The target was a DUF7660 family protein from Streptomyces, possibly a single domain of it, and the binder was a nanobody. The site spanned helical surfaces and neighbouring loops, mixing nonpolar side chains with charged ones.

Target sequence: MSSPLRADESIAGQEAFVAFLTRLTEDYRQRGEEWESPTLEQFLEALAAWVADAGPSWYERYQGETLPPGGNWTYFAQALMAATLYE

Starting nanobody: QVQLQESGGGLVQAGGSLRLSCTTSGLTSKTKVISWFRQAPGEEREFVGAIVIAYGFLDYADSVKGRFTISRDNAKNTFYLQMNSLKTEDTAVYYCAAGRFKGYGDPDSVLYWGQGTQVTVSS

Backbone model:
Amino acid sequence: MSSPLRADESIAGQEAFVAFLTRLTEDYRQRGEEWESPTLEQFLEALAAWVADAGPSWYERYQGETLPPGGNWTYFAQALMAATLYE
Amino acid sequence: QVQLQESGGGLVQAGGSLRLSCTTSGLTSKTKVISWFRQAPGEEREFVGAIVIAYGFLDYADSVKGRFTISRDNAKNTFYLQMNSLKTEDTAVYYCAAGRFKGYGDPDSVLYWGQGTQVTVSS
């Protein structure tokens, strides 16, 4: 089973981001019970926590640059996927 | 019940290669990461590398990056640590570990440890 997003993958624009969301939705359909935070409330909390704690360092490690102040499509995709794992 | 068994440790000359195996059973949705740690005599356990199980993301300590590779055999629930270009400084007991995504480089975040396997790199 391939990942919805590779660790070093870049999401260049809106169409690529929608394609990512489609893959993430399919991941939920196939293995959503394995997501750490399967309820909407828990998922949003995990997303906020990851962004606050680990997000910028994760982005820098895999993209090789400092996260831009406004973020980008790539970072948002990373955050959504990390929220499936983070507690 | 989660169980981890390491194998493949031994004696190898500097510059050589060795592959460690971690055979897993009973992994649950709580287990997000398989990690390798190592401990030299008189030192604390040190993070070596990790694989995020669901997505295959890989991370490595700077000291081993480019020399060590983590991989998985999905059919056997076995995880590997391929160690190349070994140095005497790599001598340690190597542990397979299973744990959460949050804090995965920290030994205190590990949920389950293997028993460890000795790797000795001679000059």

Numbering runs sequentially along each chain and follows no antibody scheme. All structures and effects on binding were a model's predictions, plausible but never measured. Each mutant was made from, and compared with, the best design up to that point, called the parent.

## Mutant 1: F101Y

Were the binder to take on F101->Y, the predicted result was a large loss of binding. In the parent, this CDR3 phenylalanine rested against the target's W58, L85 and Y86. Tyrosine adds only a hydroxyl, yet the mutant had no reliable pose. Burying a polar group among nonpolar ones may have been costly.

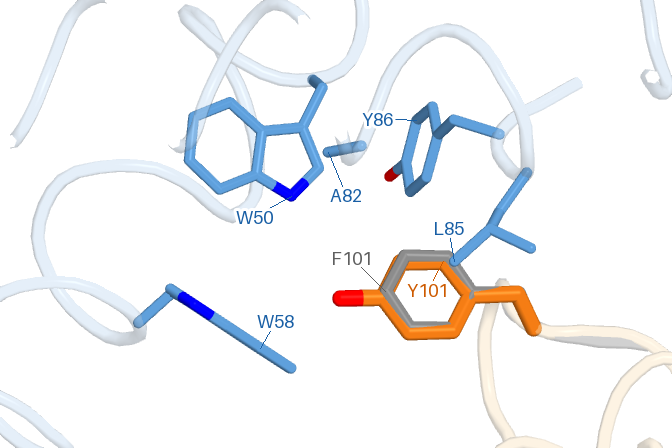
F101->Y near target W58, L85 and Y86, with the old side chain gray, the new one orange and target residues blue. Each close-up shows one of several predicted models, with close polar atoms joined by dashes; the discussion ignores those that don't recur across predictions.

## Mutant 2: Y55L, L58Y, F101Y

In silico, Y55->L/L58->Y/F101->Y lowered affinity sharply. In CDR2, Y55 had packed against target S3, P4, M81 and L85 and hydrogen-bonded to D27, R31 and T84, bonds a leucine side chain cannot make. The backbone of binder L58 had bonded to target Y62. The mutant could not be placed with confidence, but F101->Y had done that alone, so the other edits could not be judged.

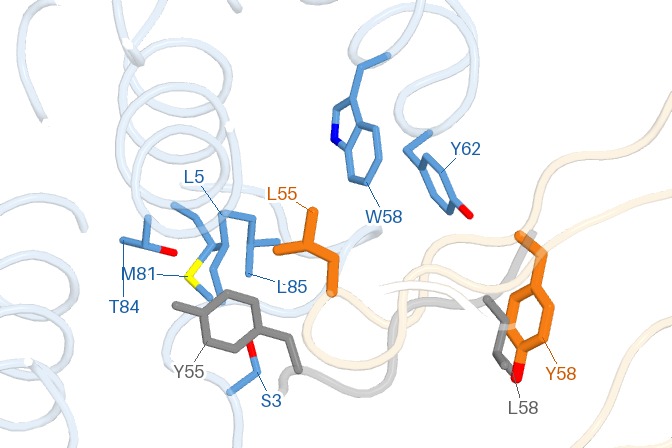
Y55->L and L58->Y near target W58, Y62, M81 and L85.

## Mutant 3: K102W

When K102->W was modelled, it came out far behind the parent. The CDR3 lysine had lain against target Y86, and with tryptophan no dependable pose emerged. A rigid double ring may not have fitted where a slender, flexible chain did.

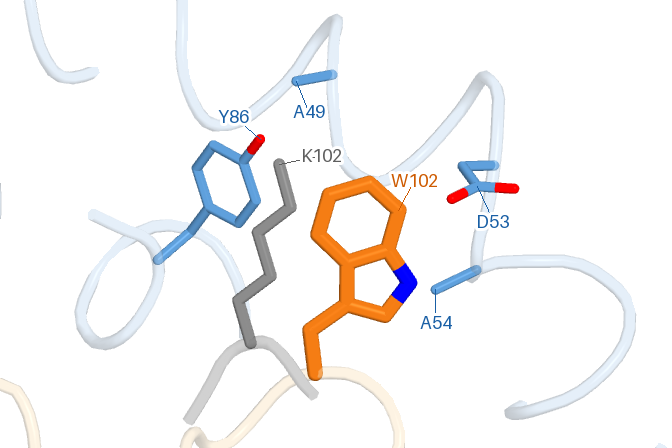
K102->W near target A49, D53 and Y86.

## Mutant 4: Y55D, D59Q, R100G

With Y55->D/D59->Q/R100->G, the predicted result was a severe loss of binding. Binder D59 in CDR2 had formed a salt bridge with target R61, and binder R100 in CDR3 another with target E87. The edits removed both charges along with the ring of Y55, and the pose became uncertain. No single edit could be blamed.

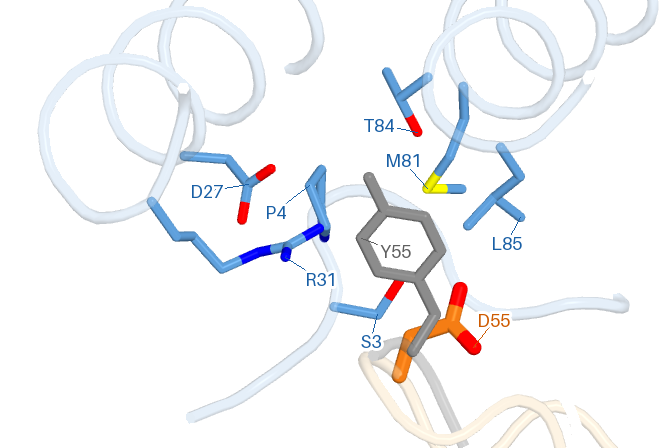
Y55->D, laid onto the parent's pose, near target D27, R31, M81 and L85.

## Mutant 5: K30R, K32R, F101I

In silico, K30->R/K32->R/F101->I greatly weakened binding. In CDR1, K30 had only grazed target E36, while K32 had made a salt bridge with it and a hydrogen bond to the backbone of E34. Arginine preserved both charges, whereas isoleucine replaced the flat ring at 101 with a branched chain. That made F101->I a reasonable but unproven suspect for the lack of a convincing pose.

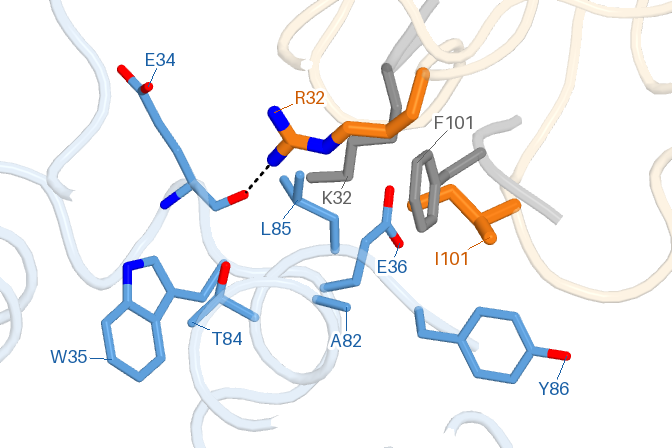
K32->R and F101->I near target E34, E36, L85 and Y86.

## Mutant 6: D59Y, F101L, K102R

Modelled together, D59->Y/F101->L/K102->R finished far behind the parent, again without a trustworthy pose. The binder gave up its charge pairing with target R61 and changed both of the residues that had packed on target Y86. Leucine kept position 101 nonpolar, but its own effect could not be separated from the others.

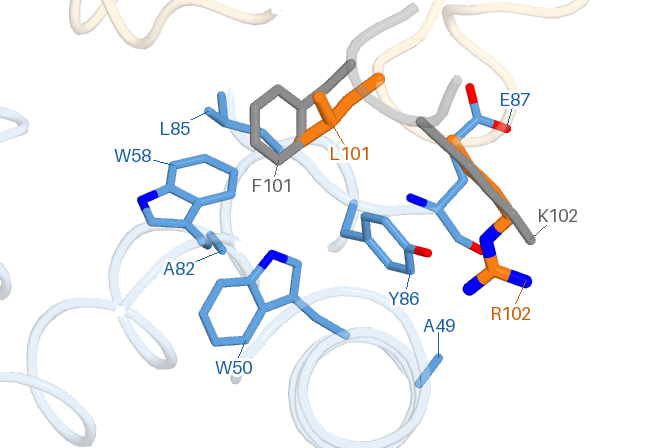
F101->L and K102->R near target W58, L85, Y86 and E87.

## Mutant 7: F57I

Were the binder to adopt F57->I, the expected result was improved binding. The CDR2 phenylalanine had touched target L5, R6, A7, W58 and M81. Isoleucine kept only A7, W58 and M81, while binder F101 gained a contact with target A82. The smaller side chain perhaps let the binder settle more snugly. This mutant became the parent.

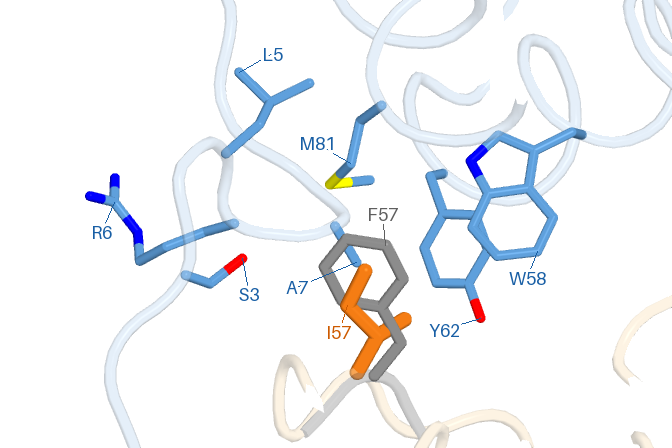
F57->I near target L5, R6, A7, W58 and M81.

## Mutant 8: Y55D

In silico, Y55->D alone lowered affinity drastically and left no credible pose. Aspartate is too short to reproduce the tyrosine's packing on target P4, M81 and L85, and it would bring a negative charge near target D27. Either could have contributed, and this edit might have been enough to account for mutant 4.

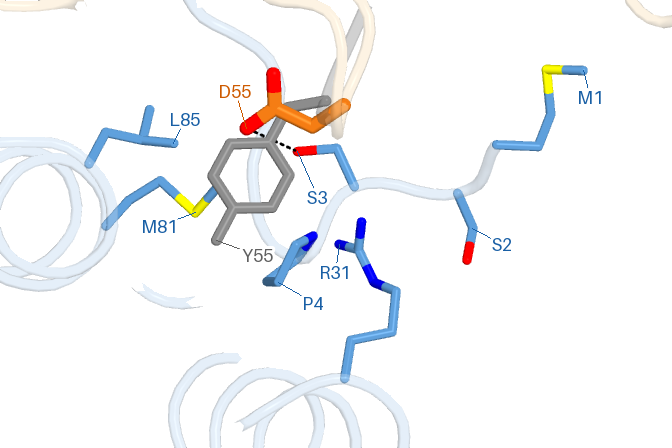
Y55->D near target P4, R31, M81 and L85.

## Mutant 9: D59E

When D59->E was modelled, it fell behind the parent. Glutamate retained both the packing and the salt bridge with target R61, so the contacts did not explain the decline. A longer, more flexible chain may simply have cost more to hold in place.

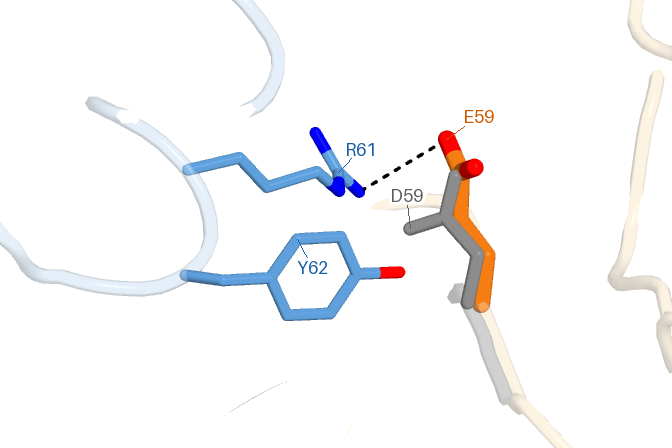
D59->E near target R61 and Y62.

## Mutant 10: S29K

With S29->K, the predicted result was a gain in binding. In the parent, this CDR1 serine only brushed target E36. Lysine reached the backbone of target W35 and formed a hydrogen bond. Its positive charge may also have suited a stretch holding E33, E34 and E36. The edit was carried forward.

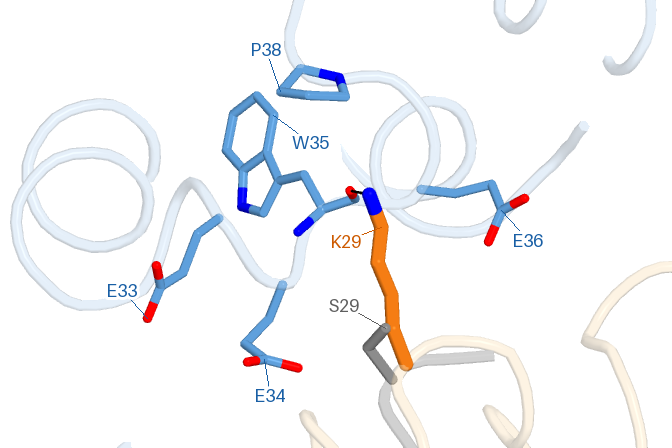
S29->K near target E33, E34, W35 and E36.

## Mutant 11: K29F

In silico, K29->F reduced affinity. Phenylalanine leaned on target E34 but could not bond to the W35 backbone, and binder K102 lost a contact with target E87. Taken with the serine result, this suggested that the acidic stretch preferred a long, positive hydrogen-bond donor. K29 stayed.

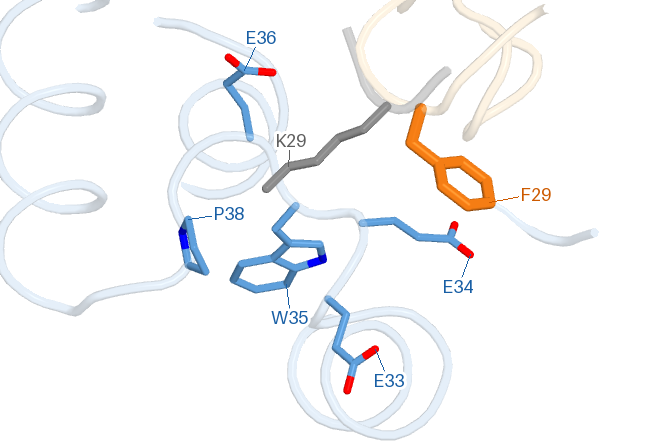
K29->F near target E34, W35 and E36.

## Mutant 12: F101H

When F101->H was modelled, it trailed the parent by a wide margin and had no settled pose. The phenylalanine had been nestled among target W58, A82, L85 and Y86. Histidine, like tyrosine, is aromatic but more polar, so a ring alone was apparently not enough for this patch.

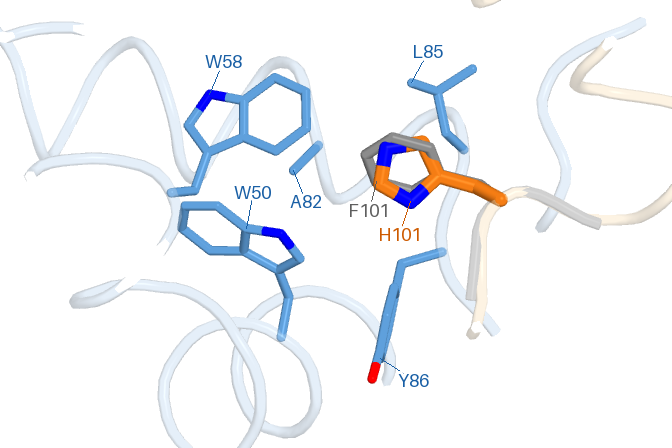
F101->H, laid onto the parent's pose, near target W58, A82, L85 and Y86.

## Mutant 13: I34M, A54H, G105R

Were the binder to take on I34->M/A54->H/G105->R, the predicted result was better binding. In CDR2, A54 had hardly reached target R31. Histidine, which can both donate and accept hydrogen bonds, packed against and bonded to target D27, R31 and E34, and its backbone also bonded to R31. Meanwhile binder Y55 gave up its bonds to D27 and R31, and binder V52 lost touch with target L85.

Position 34 in CDR1 made no lasting target contact before or after. In CDR3, G105 had made none either, while R105 packed on target R61 despite their like charges. H54 was the likeliest source of the gain, though no mutant isolated it. All three edits passed into the new parent.

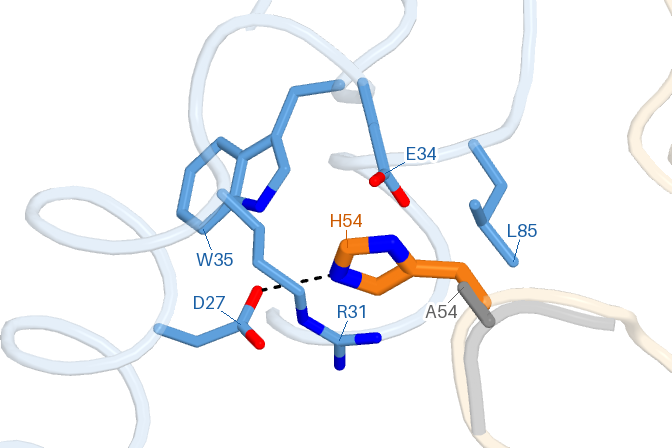
A54->H near target D27, R31 and E34.

## Mutant 14: Y104I

In silico, Y104->I weakened binding. This CDR3 tyrosine, bonded to target R61 in the starting design, lay against target W58 in the parent. Isoleucine made no persistent contact. Binder D59 traded packing on R61 for a hydrogen bond to target Y62, and V52 regained L85, but these shifts apparently did not compensate for the lost aromatic packing.

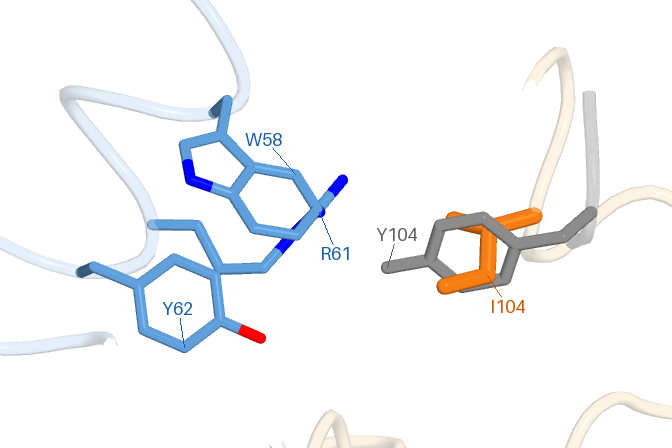
Y104->I near target W58, R61 and Y62.

## Mutant 15: Y55K

When Y55->K was modelled, it landed far behind the parent. Lysine still touched target S3 and L85 and formed a salt bridge with D27, but lost the packing on P4 and M81 and the bond to T84. Binder H54 lost its contacts with D27 and its backbone bond to R31, although V52 regained L85. Since both charges had fared badly at 55, the tyrosine's shape and packing probably mattered more than any charge pairing.

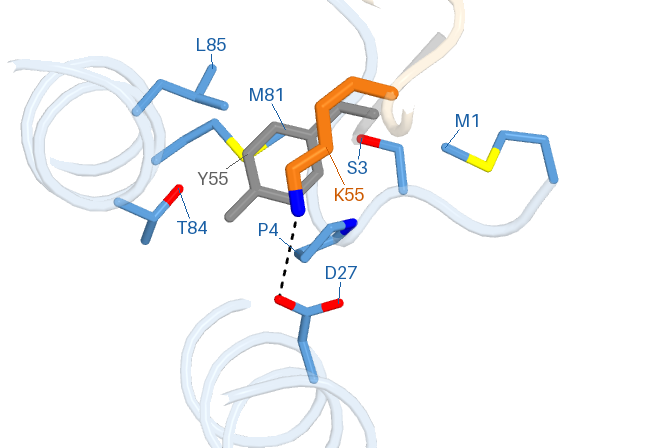
Y55->K near target P4, D27, M81 and T84.

## Mutant 16: I57F

With the reversion I57->F, the expected result was a loss of binding. Isoleucine by then touched only target A7 and W58. Phenylalanine added R6 and M81, and binder V52 again met L85, so the contacts offered no clear cause. The result agreed with mutant 7: a broader footprint here did not improve the prediction.

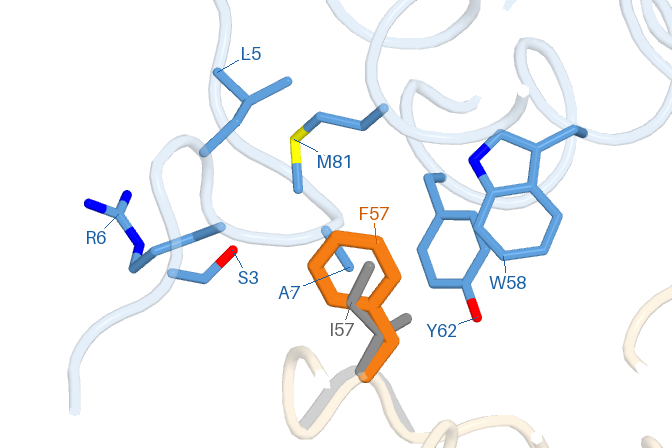
I57->F near target R6, A7, W58 and M81.

## The final design and the target's preferences

The best design overall was mutant 13, carrying S29->K/I34->M/A54->H/F57->I/G105->R. It was predicted to bind far better than the start, with a confidently modelled interface.

Final nanobody: QVQLQESGGGLVQAGGSLRLSCTTSGLTKKTKVMSWFRQAPGEEREFVGAIVIHYGILDYADSVKGRFTISRDNAKNTFYLQMNSLKTEDTAVYYCAAGRFKGYRDPDSVLYWGQGTQVTVSS

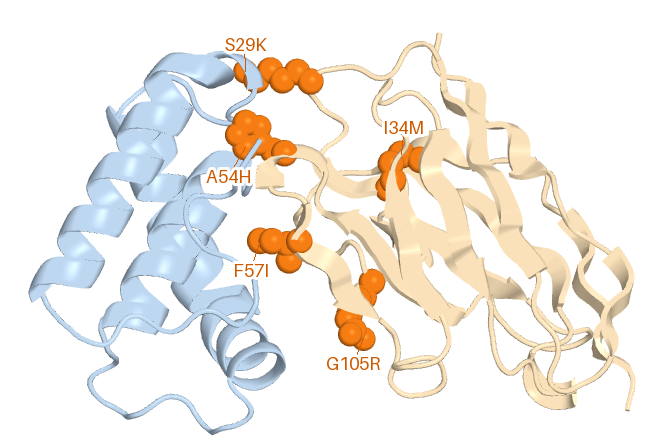
The final complex, with the target pale blue, the binder pale orange and side chains that differ from the start as orange spheres.

The predictions favored a core of binder rings: phenylalanine at 101 against target W58, A82, L85 and Y86, tyrosine at 55 against P4, M81 and L85, and tyrosine at 104 against W58. Beside them, position 57 did better with compact isoleucine than with phenylalanine.

Around that core, they favored polar partners. Binder H54 met target D27, R31 and E34, a short aspartate at 59 paired with R61, and K32 and R100 paired with E36 and E87, although H54, K32 and R100 were never changed alone. Lysine was preferred at 29, even though its bond to W35 was not among the final contacts.

The predictions argued against polar rings at 101, charges at 55, tryptophan at 102, isoleucine at 104, phenylalanine at 29 and a longer acid at 59.